A mostly helical surface that mixes charged, polar and greasy side chains poses an awkward problem for an antibody: its loops have to cover the nonpolar parts without stranding the polar groups next door. The site here belonged to a Pseudomonas type III secretion needle protein co-chaperone of the EscE/YscE/SsaE family, and the binder was an antibody Fv. Every structure and binding outcome below came from computation, with nothing measured experimentally.

Target: MTRITHLEDILHADMQGVMRDQLLGQLTHTQQRLSEQLRLPQSPESFRALGQCLEACISAKGTIGVLWQRYHFSAAAEVRFQRGL

Starting design: VH: EVKLVESGGGLVKPGGSLKLSCAASGFTFSDHQMSWVRQSPEKRLEWVAEVSLDGSRTYYPDTVTGRFTISRDNAKNILYLEMSSLRSEDTAMYYCTRVGVGRGSVGSLDYWGQGTLVTVSA VL: DILLTQSPASLSASVGETVTITCRASENIGDILAWYQQKQGKSPQLLVYNADTLEEGVPSRFSGSGSDTQFSLKINTLQPEDFGTYYCQHASSDTITFGGGTKLEIK

Backbone model:
Amino acid sequence: MTRITHLEDILHADMQGVMRDQLLGQLTHTQQRLSEQLRLPQSPESFRALGQCLEACISAKGTIGVLWQRYHFSAAAEVRFQRGL
Amino acid sequence: EVKLVESGGGLVKPGGSLKLSCAASGFTFSDHQMSWVRQSPEKRLEWVAEVSLDGSRTYYPDTVTGRFTISRDNAKNILYLEMSSLRSEDTAMYYCTRVGVGRGSVGSLDYWGQGTLVTVSA
Amino acid sequence: DILLTQSPASLSASVGETVTITCRASENIGDILAWYQQKQGKSPQLLVYNADTLEEGVPSRFSGSGSDTQFSLKINTLQPEDFGTYYCQHASSDTITFGGGTKLEIK
Repeated sequence: MTRITHLEDILHADMQGVMRDQLLGQLTHTQQRLSEQLRLPQSPESFRALGQCLEACISAKGTIGVLWQRYHFSAAAEVRFQRGL
Repeated sequence: EVKLVESGGGLVKPGGSLKLSCAASGFTFSDHQMSWVRQSPEKRLEWVAEVSLDGSRTYYPDTVTGRFTISRDNAKNILYLEMSSLRSEDTAMYYCTRVGVGRGSVGSLDYWGQGTLVTVSA
Repeated sequence: DILLTQSPASLSASVGETVTITCRASENIGDILAWYQQKQGKSPQLLVYNADTLEEGVPSRFSGSGSDTQFSLKINTLQPEDFGTYYCQHASSDTITFGGGTKLEIK
């Protein structure tokens, strides 16, 4: 199977959640910036593009949280991952 | 379902202080800027504070700057408003409000709590 | 500071009528304008954002229009539940401003 991203490898190795928190922090700052830009007048095309970026940012934060929890919260999930299940 | 529940309102004398709380549930609290809006007895709405996602930036109108402090605790999902040097014109219903995210709702207040009443009188 | 001026301040209408409420901004605010409905004894609720986009669950008899400095909220075929007070609102990156409100009463 093709590996989806280096992100999965980073999160799997991240036992203490340090990389998770750094990534979430970066996305939160980006989300804040995008929200501020969307309050300024925009062309219809720019407004749509910025809004799509904002929604992608929020979704990425959710995905990082889910992947980290999947890799580290369950002994059964951890055993399955180590065995390639 | 999104819920915002304010508390901490009451009767206070001019010059006094109060701290309002807003318990948030049903959404990812740290994904939203949060605001406080008050409604006077004359039914005028006035925004009084906003706080960024991580709490690092706060914004106030001139009417309350230096007297009010907004803060948030993202671990507990609680928004706060500390009010000091209260005046009779601060008498109002105080609403906890959620700032919309995503396309199209940014800058709007998409959920409001039931409000908590603050009365400032001698 | 941006000022939002709503008109009329109050309006009487019958069920089934169509009404229009206006909001004028003191400077160009593009499309960053929202409308709220407050029913007696309740908190305000978002109706329209970005000048013309209905919030989820809002009936299609409501419509927003306008840009720059002139905005309108139109309510077609008034229903008994539509009576209350309507507010317009603008947000900049660091400031939120409300209009003075328009009270819609049953005739």

Numbering runs sequentially along each chain. Binder residues are marked HC (heavy chain) or LC (light chain), and unmarked residues are the target's. Each candidate was built on the working design, meaning the best so far, and compared with it.

The first candidate was HC V106M, in CDR-H3, where the valine rested against Ser35 and Leu38. It scored below the working design. No reliable pose emerged, so the new contacts were unknown, but a long, flexible methionine may have fitted this spot less well than compact valine.

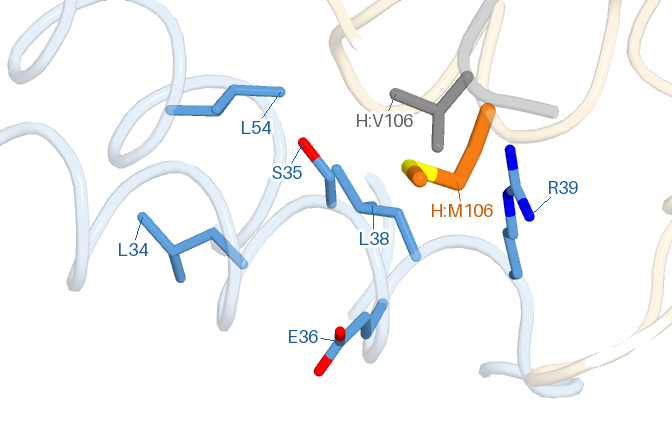
HC V106M overlaid on the earlier pose near Ser35, Leu38 and Arg39, with the old side chain gray, the new one orange and target residues blue. Only one of the repeated predictions is pictured each time, with dashes for its possible hydrogen bonds; the text follows the consensus of the predictions, so the two can differ.

HC D31Q + D54G changed two aspartates. HC Asp31 in CDR-H1 formed a salt bridge with Lys61 and a backbone hydrogen bond to Gln31, while HC Asp54 in CDR-H2 only grazed Gln32. The pair ranked lower and could not be placed with confidence. Losing the charge opposite Lys61 was a plausible cost, though the two edits could not be separated.

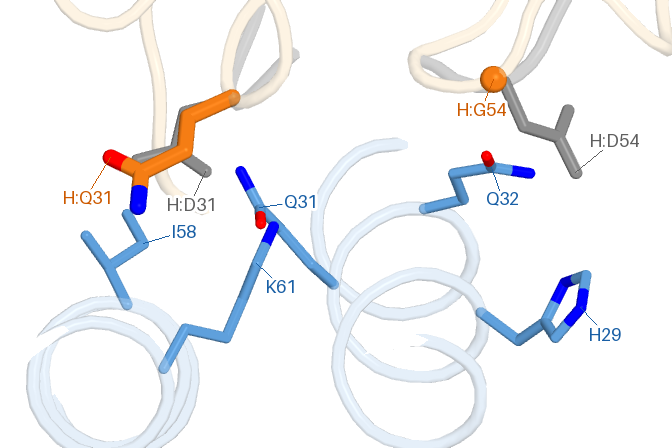
HC D31Q + D54G overlaid on the earlier pose, with Gln31, Gln32 and Lys61.

Next came HC D54I + LC N50W, replacing that same marginal HC Asp54 and the CDR-L2 asparagine that lay against Phe47. This candidate scored below the working design, with an uncertain pose. Tryptophan can pair well with phenylalanine but might have lacked room here, and the isoleucine could equally have been responsible.

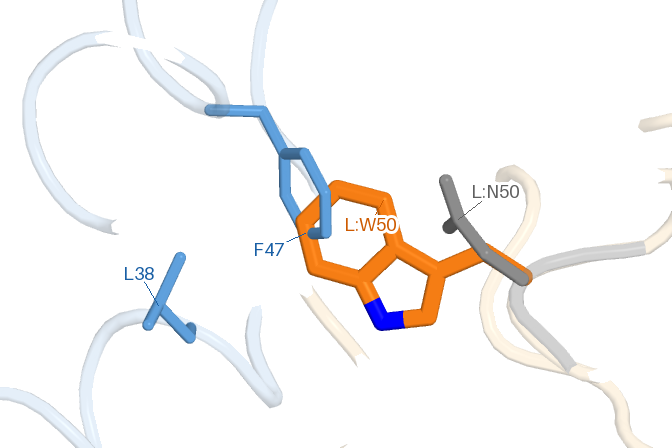
LC N50W overlaid on the earlier pose, beside Leu38 and Phe47.

HC E50L exchanged the CDR-H2 glutamate that formed a salt bridge with Arg39. It ranked lower. The model gave no dependable geometry, but leucine cannot balance a positive charge, so the arginine had probably lost a useful partner.

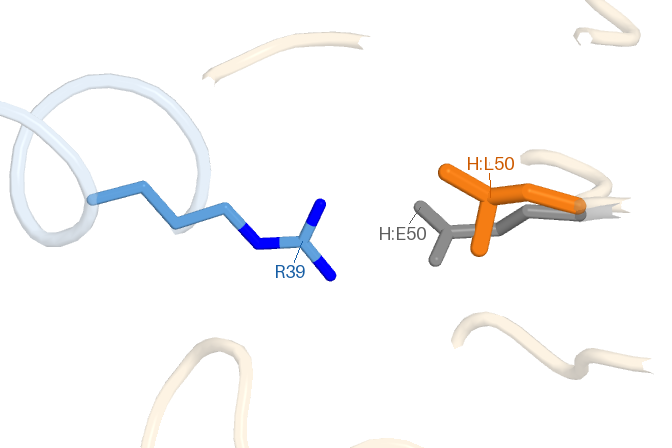
HC E50L overlaid on the earlier pose, opposite Arg39.

HC R103P altered a CDR-H3 arginine that engaged Glu55 through a salt bridge, a backbone hydrogen bond and packing. The candidate scored above the working design and replaced it. Proline nestled against Gly51, Leu54 and Glu55. Elsewhere, HC Ser52 now packed against Gln32, and HC Tyr59 hydrogen-bonded to Glu36. Glycine leaves a shallow opening on a helix face, and a compact ring that also stiffened the loop may have been worth more there than the salt bridge.

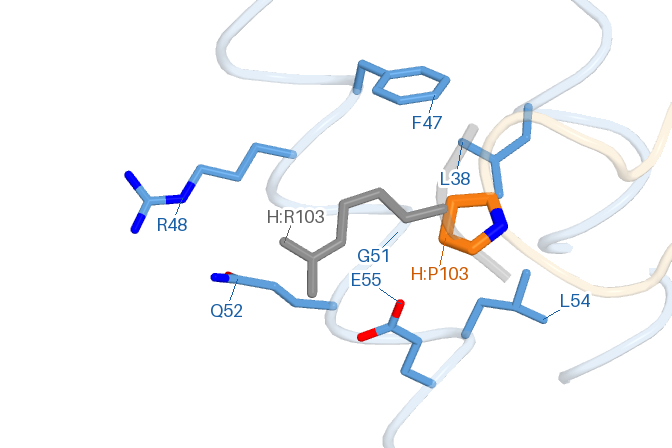
HC R103P with Gly51, Leu54 and Glu55.

In CDR-L3, LC H90G removed a histidine that made only a glancing contact with Arg39. The result ranked far lower, and its pose was unresolved. So small a contact did not explain the drop. Perhaps the histidine supported the loop from within, and glycine left it too mobile.

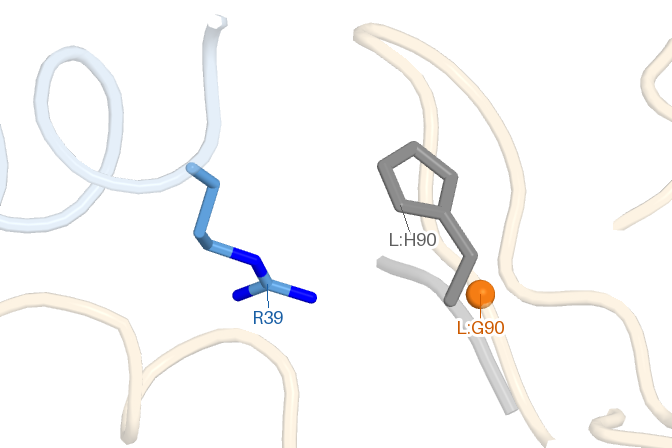
LC H90G overlaid on the earlier pose, near Arg39.

HC P103S swapped out the proline sitting on Gly51, Leu54 and Glu55. This scored far below the working design and yielded no trustworthy pose. Serine is small too, but it offers neither the ring's nonpolar surface nor its backbone restraint, so small size alone was apparently not enough.

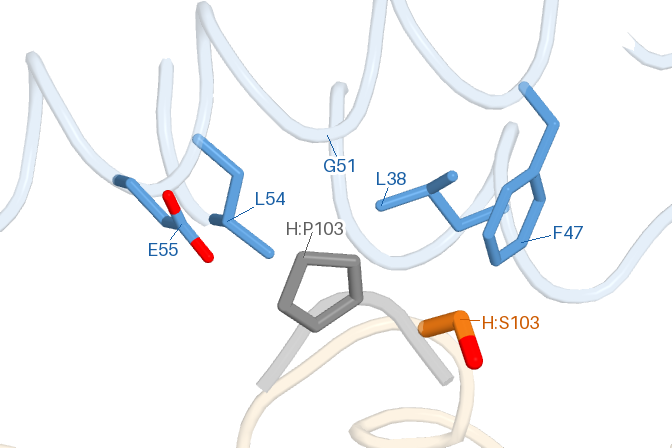
HC P103S overlaid on the earlier pose, with Gly51, Leu54 and Glu55.

In HC G107D + LC I32M, the CDR-H3 glycine had just brushed Arg39, and the CDR-L1 isoleucine had packed against it. Together the edits ranked lower. Methionine reached Arg39, Leu40 and Pro41, while the aspartate remained at the fringe of Arg39 without forming a salt bridge. An unpaired charge or a lost glycine might have offset the wider packing, but neither edit was tested alone.

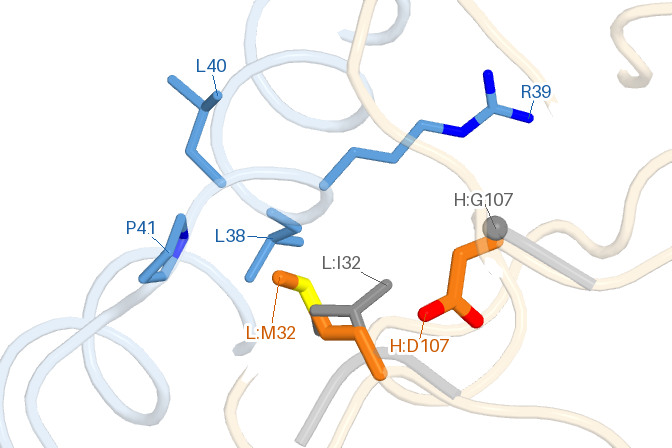
HC G107D + LC I32M with Leu38, Arg39, Leu40 and Pro41.

HC P103I put a branched hydrocarbon in place of the proline on Gly51, Leu54 and Glu55. The candidate ranked far lower, with no convincing pose. Since serine had also fallen short, neither smallness nor hydrophobicity seemed sufficient, which pointed to proline's particular shape or its hold on the backbone.

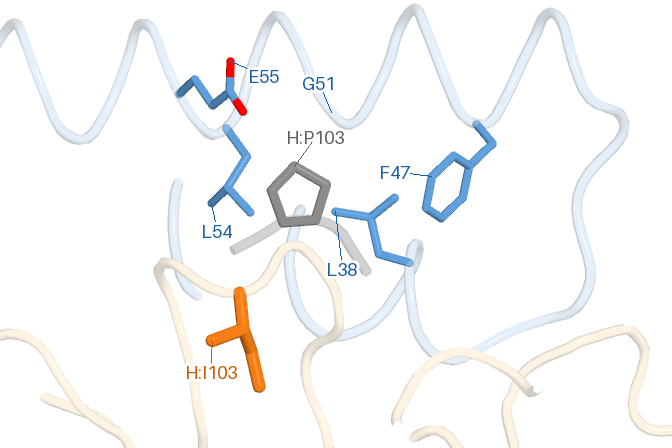
HC P103I overlaid on the earlier pose, with Gly51, Leu54 and Glu55.

LC A91E introduced an acid in CDR-L3, where the alanine by then only skimmed Arg39. It scored far below the working design, and its contacts could not be established. An acid beside an arginine can pair with it, but HC Glu50 already filled that role, and a longer charged side chain may have crowded the site.

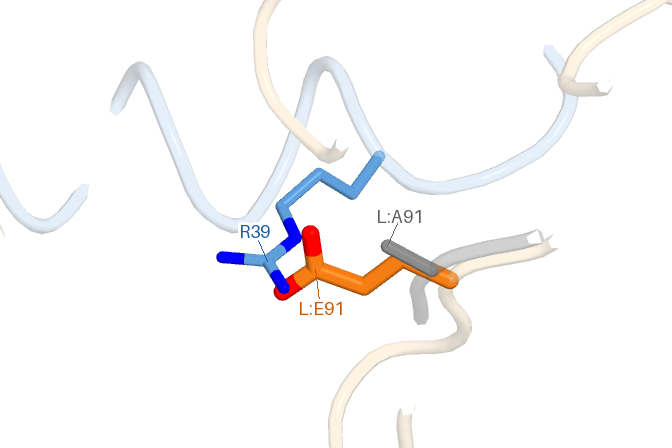
LC A91E overlaid on the earlier pose, beside Arg39.

HC P103R + LC T95S restored the original arginine in place of the proline on Gly51, Leu54 and Glu55, and trimmed a CDR-L3 threonine that scarcely met Arg39. This combination ranked far lower and lacked a reliable pose. The drop agreed with the earlier preference for proline, although the serine could have contributed.

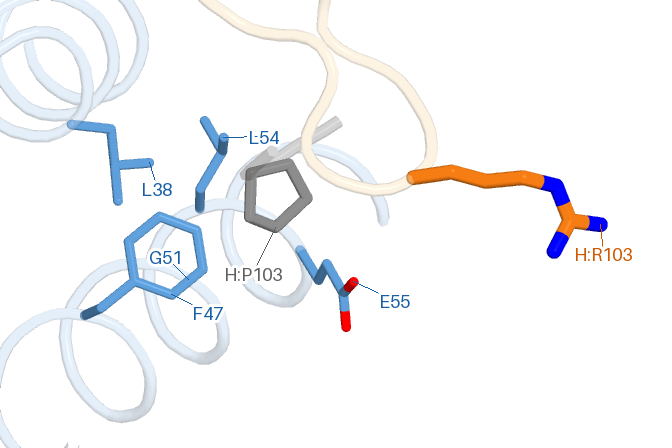
HC P103R overlaid on the earlier pose, with Gly51, Leu54 and Glu55.

With HC Q33L, the edit fell on a CDR-H1 glutamine that packed against the target's Gln32. Its score came out far below the working design's. The pose was indeterminate, but leucine is similar in size and has no hydrogen-bonding side chain, which suggested that the amide mattered in these polar surroundings.

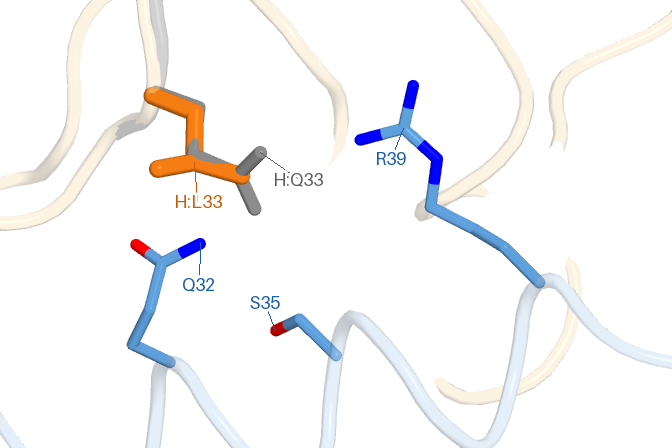
HC Q33L overlaid on the earlier pose, with Gln32, Ser35 and Arg39.

LC A91P returned to the alanine at the edge of Arg39. It ranked lower, and the model could not settle on a pose. Proline may have distorted CDR-L3 or taken up too much room. With glutamate also disfavored, this position seemed to suit a small, undemanding residue.

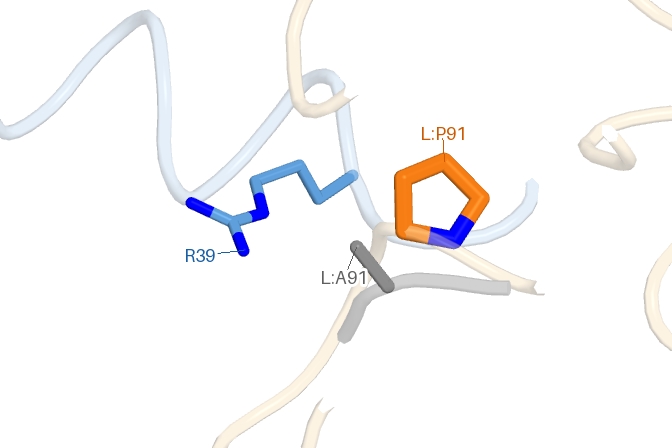
LC A91P overlaid on the earlier pose, beside Arg39.

HC V106H replaced a valine that now lay against Ser35, Leu38 and Arg39. The candidate scored far below the working design, without a credible pose. Histidine and methionine are both larger than valine, so limited space was an inference that fitted both, and histidine's polarity may have added to the cost.

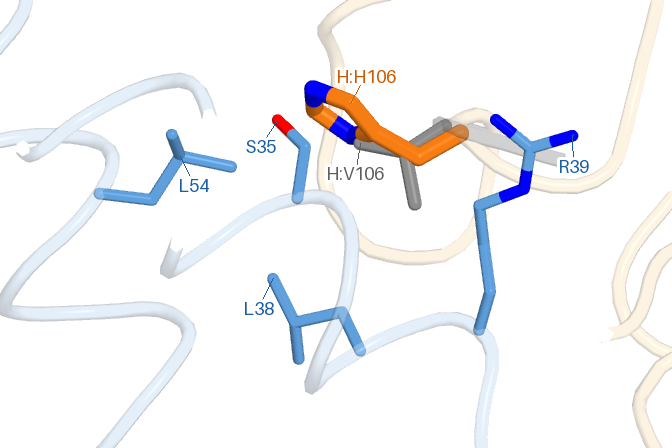
HC V106H overlaid on the earlier pose, with Ser35, Leu38 and Arg39.

LC S92H changed a CDR-L3 serine that made a backbone hydrogen bond to Arg39. It ranked higher and became the working design. Histidine kept that bond and added packing against Leu40, while HC Gln33 gained a hydrogen bond to Gln32. The ring probably helped by covering nonpolar surface that serine was too short to reach.

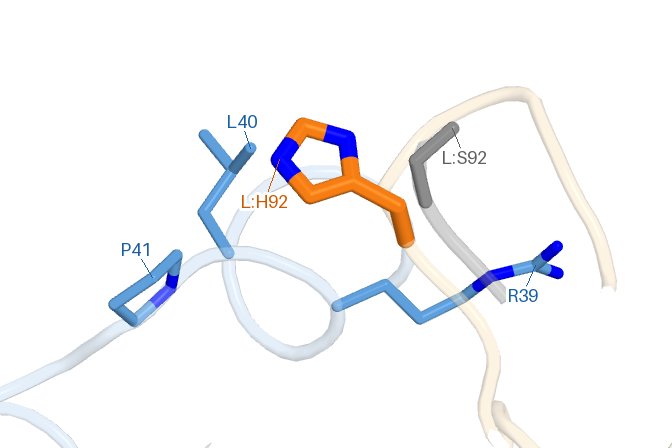
LC S92H with Arg39, Leu40 and Pro41.

HC G102L + LC I32Q involved a CDR-H3 glycine in faint contact with Leu54 and the CDR-L1 isoleucine, by then packed against Arg39 and Leu40. The pair scored above the working design and was carried forward. LC Gln32 hydrogen-bonded to the backbone of Leu38 and Leu40 while still lying against Arg39, and HC Leu102 hardly reached Leu54. HC Val101 regained packing on Ile58, and HC Val106 lost its packing on Arg39. An amide suits backbone groups exposed where a helix ends, but the leucine might also have reshaped its loop, so neither edit could take sole credit.

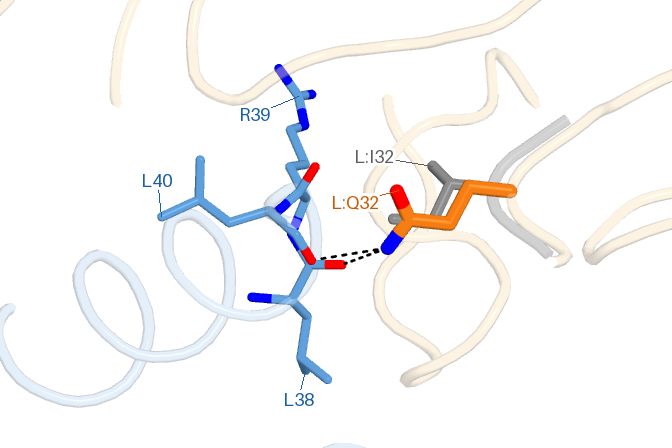
LC I32Q with Leu38, Arg39 and Leu40.

That candidate was the best overall. It carried HC G102L + R103P and LC I32Q + S92H, and it ranked far higher than the starting design, with a predicted interface of moderate confidence.

Final design: VH: EVKLVESGGGLVKPGGSLKLSCAASGFTFSDHQMSWVRQSPEKRLEWVAEVSLDGSRTYYPDTVTGRFTISRDNAKNILYLEMSSLRSEDTAMYYCTRVGVLPGSVGSLDYWGQGTLVTVSA VL: DILLTQSPASLSASVGETVTITCRASENIGDQLAWYQQKQGKSPQLLVYNADTLEEGVPSRFSGSGSDTQFSLKINTLQPEDFGTYYCQHAHSDTITFGGGTKLEIK

In this model, the CDR-L3 backbone hydrogen bond to Arg39 and the packing on Leu40 came from LC Ser93 instead of LC His92, so the histidine's exact role remained uncertain.

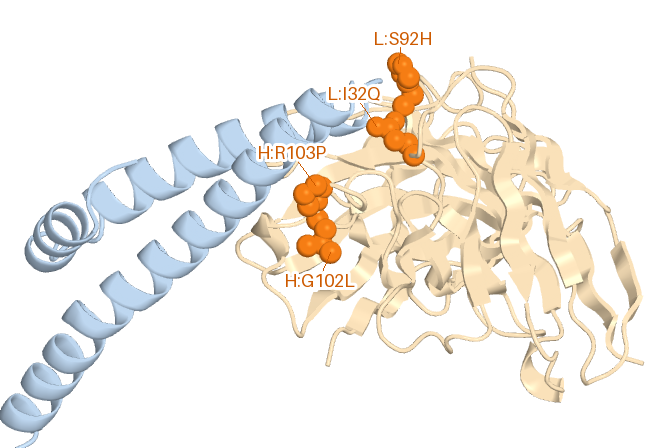
The whole final complex, with the target pale blue, the binder pale orange and side chains that differ from the start as orange spheres.

Taken together, the predictions favored a binder organized around Arg39, with an acid at HC 50 to pair with it, a small alanine at LC 91 beside it and backbone hydrogen bonds from nearby loops. Where that helix ended, they favored histidine over serine at LC 92 and, as part of a paired edit, glutamine at LC 32. The patch of Phe47, Gly51, Leu54 and Glu55 suited proline at HC 103, while Ser35 and Leu38 suited a compact valine at HC 106. Gln32 was better served by an amide at HC 33 than by leucine. The modelled interface also relied on HC Asp31 opposite Lys61, HC Arg57 and HC Tyr59 at Glu36, HC Leu53 on Thr28, Gln31 and Gln32, and HC Val101 on Ile58, though none of these was tested by a single edit.

The predictions argued against removing the acid at HC 50, enlarging HC 106 or LC 91, and putting arginine, serine or isoleucine at HC 103. They also disfavored extra acids near Arg39 and cutting LC His90 down to glycine, even though that histidine made almost no contact with the target.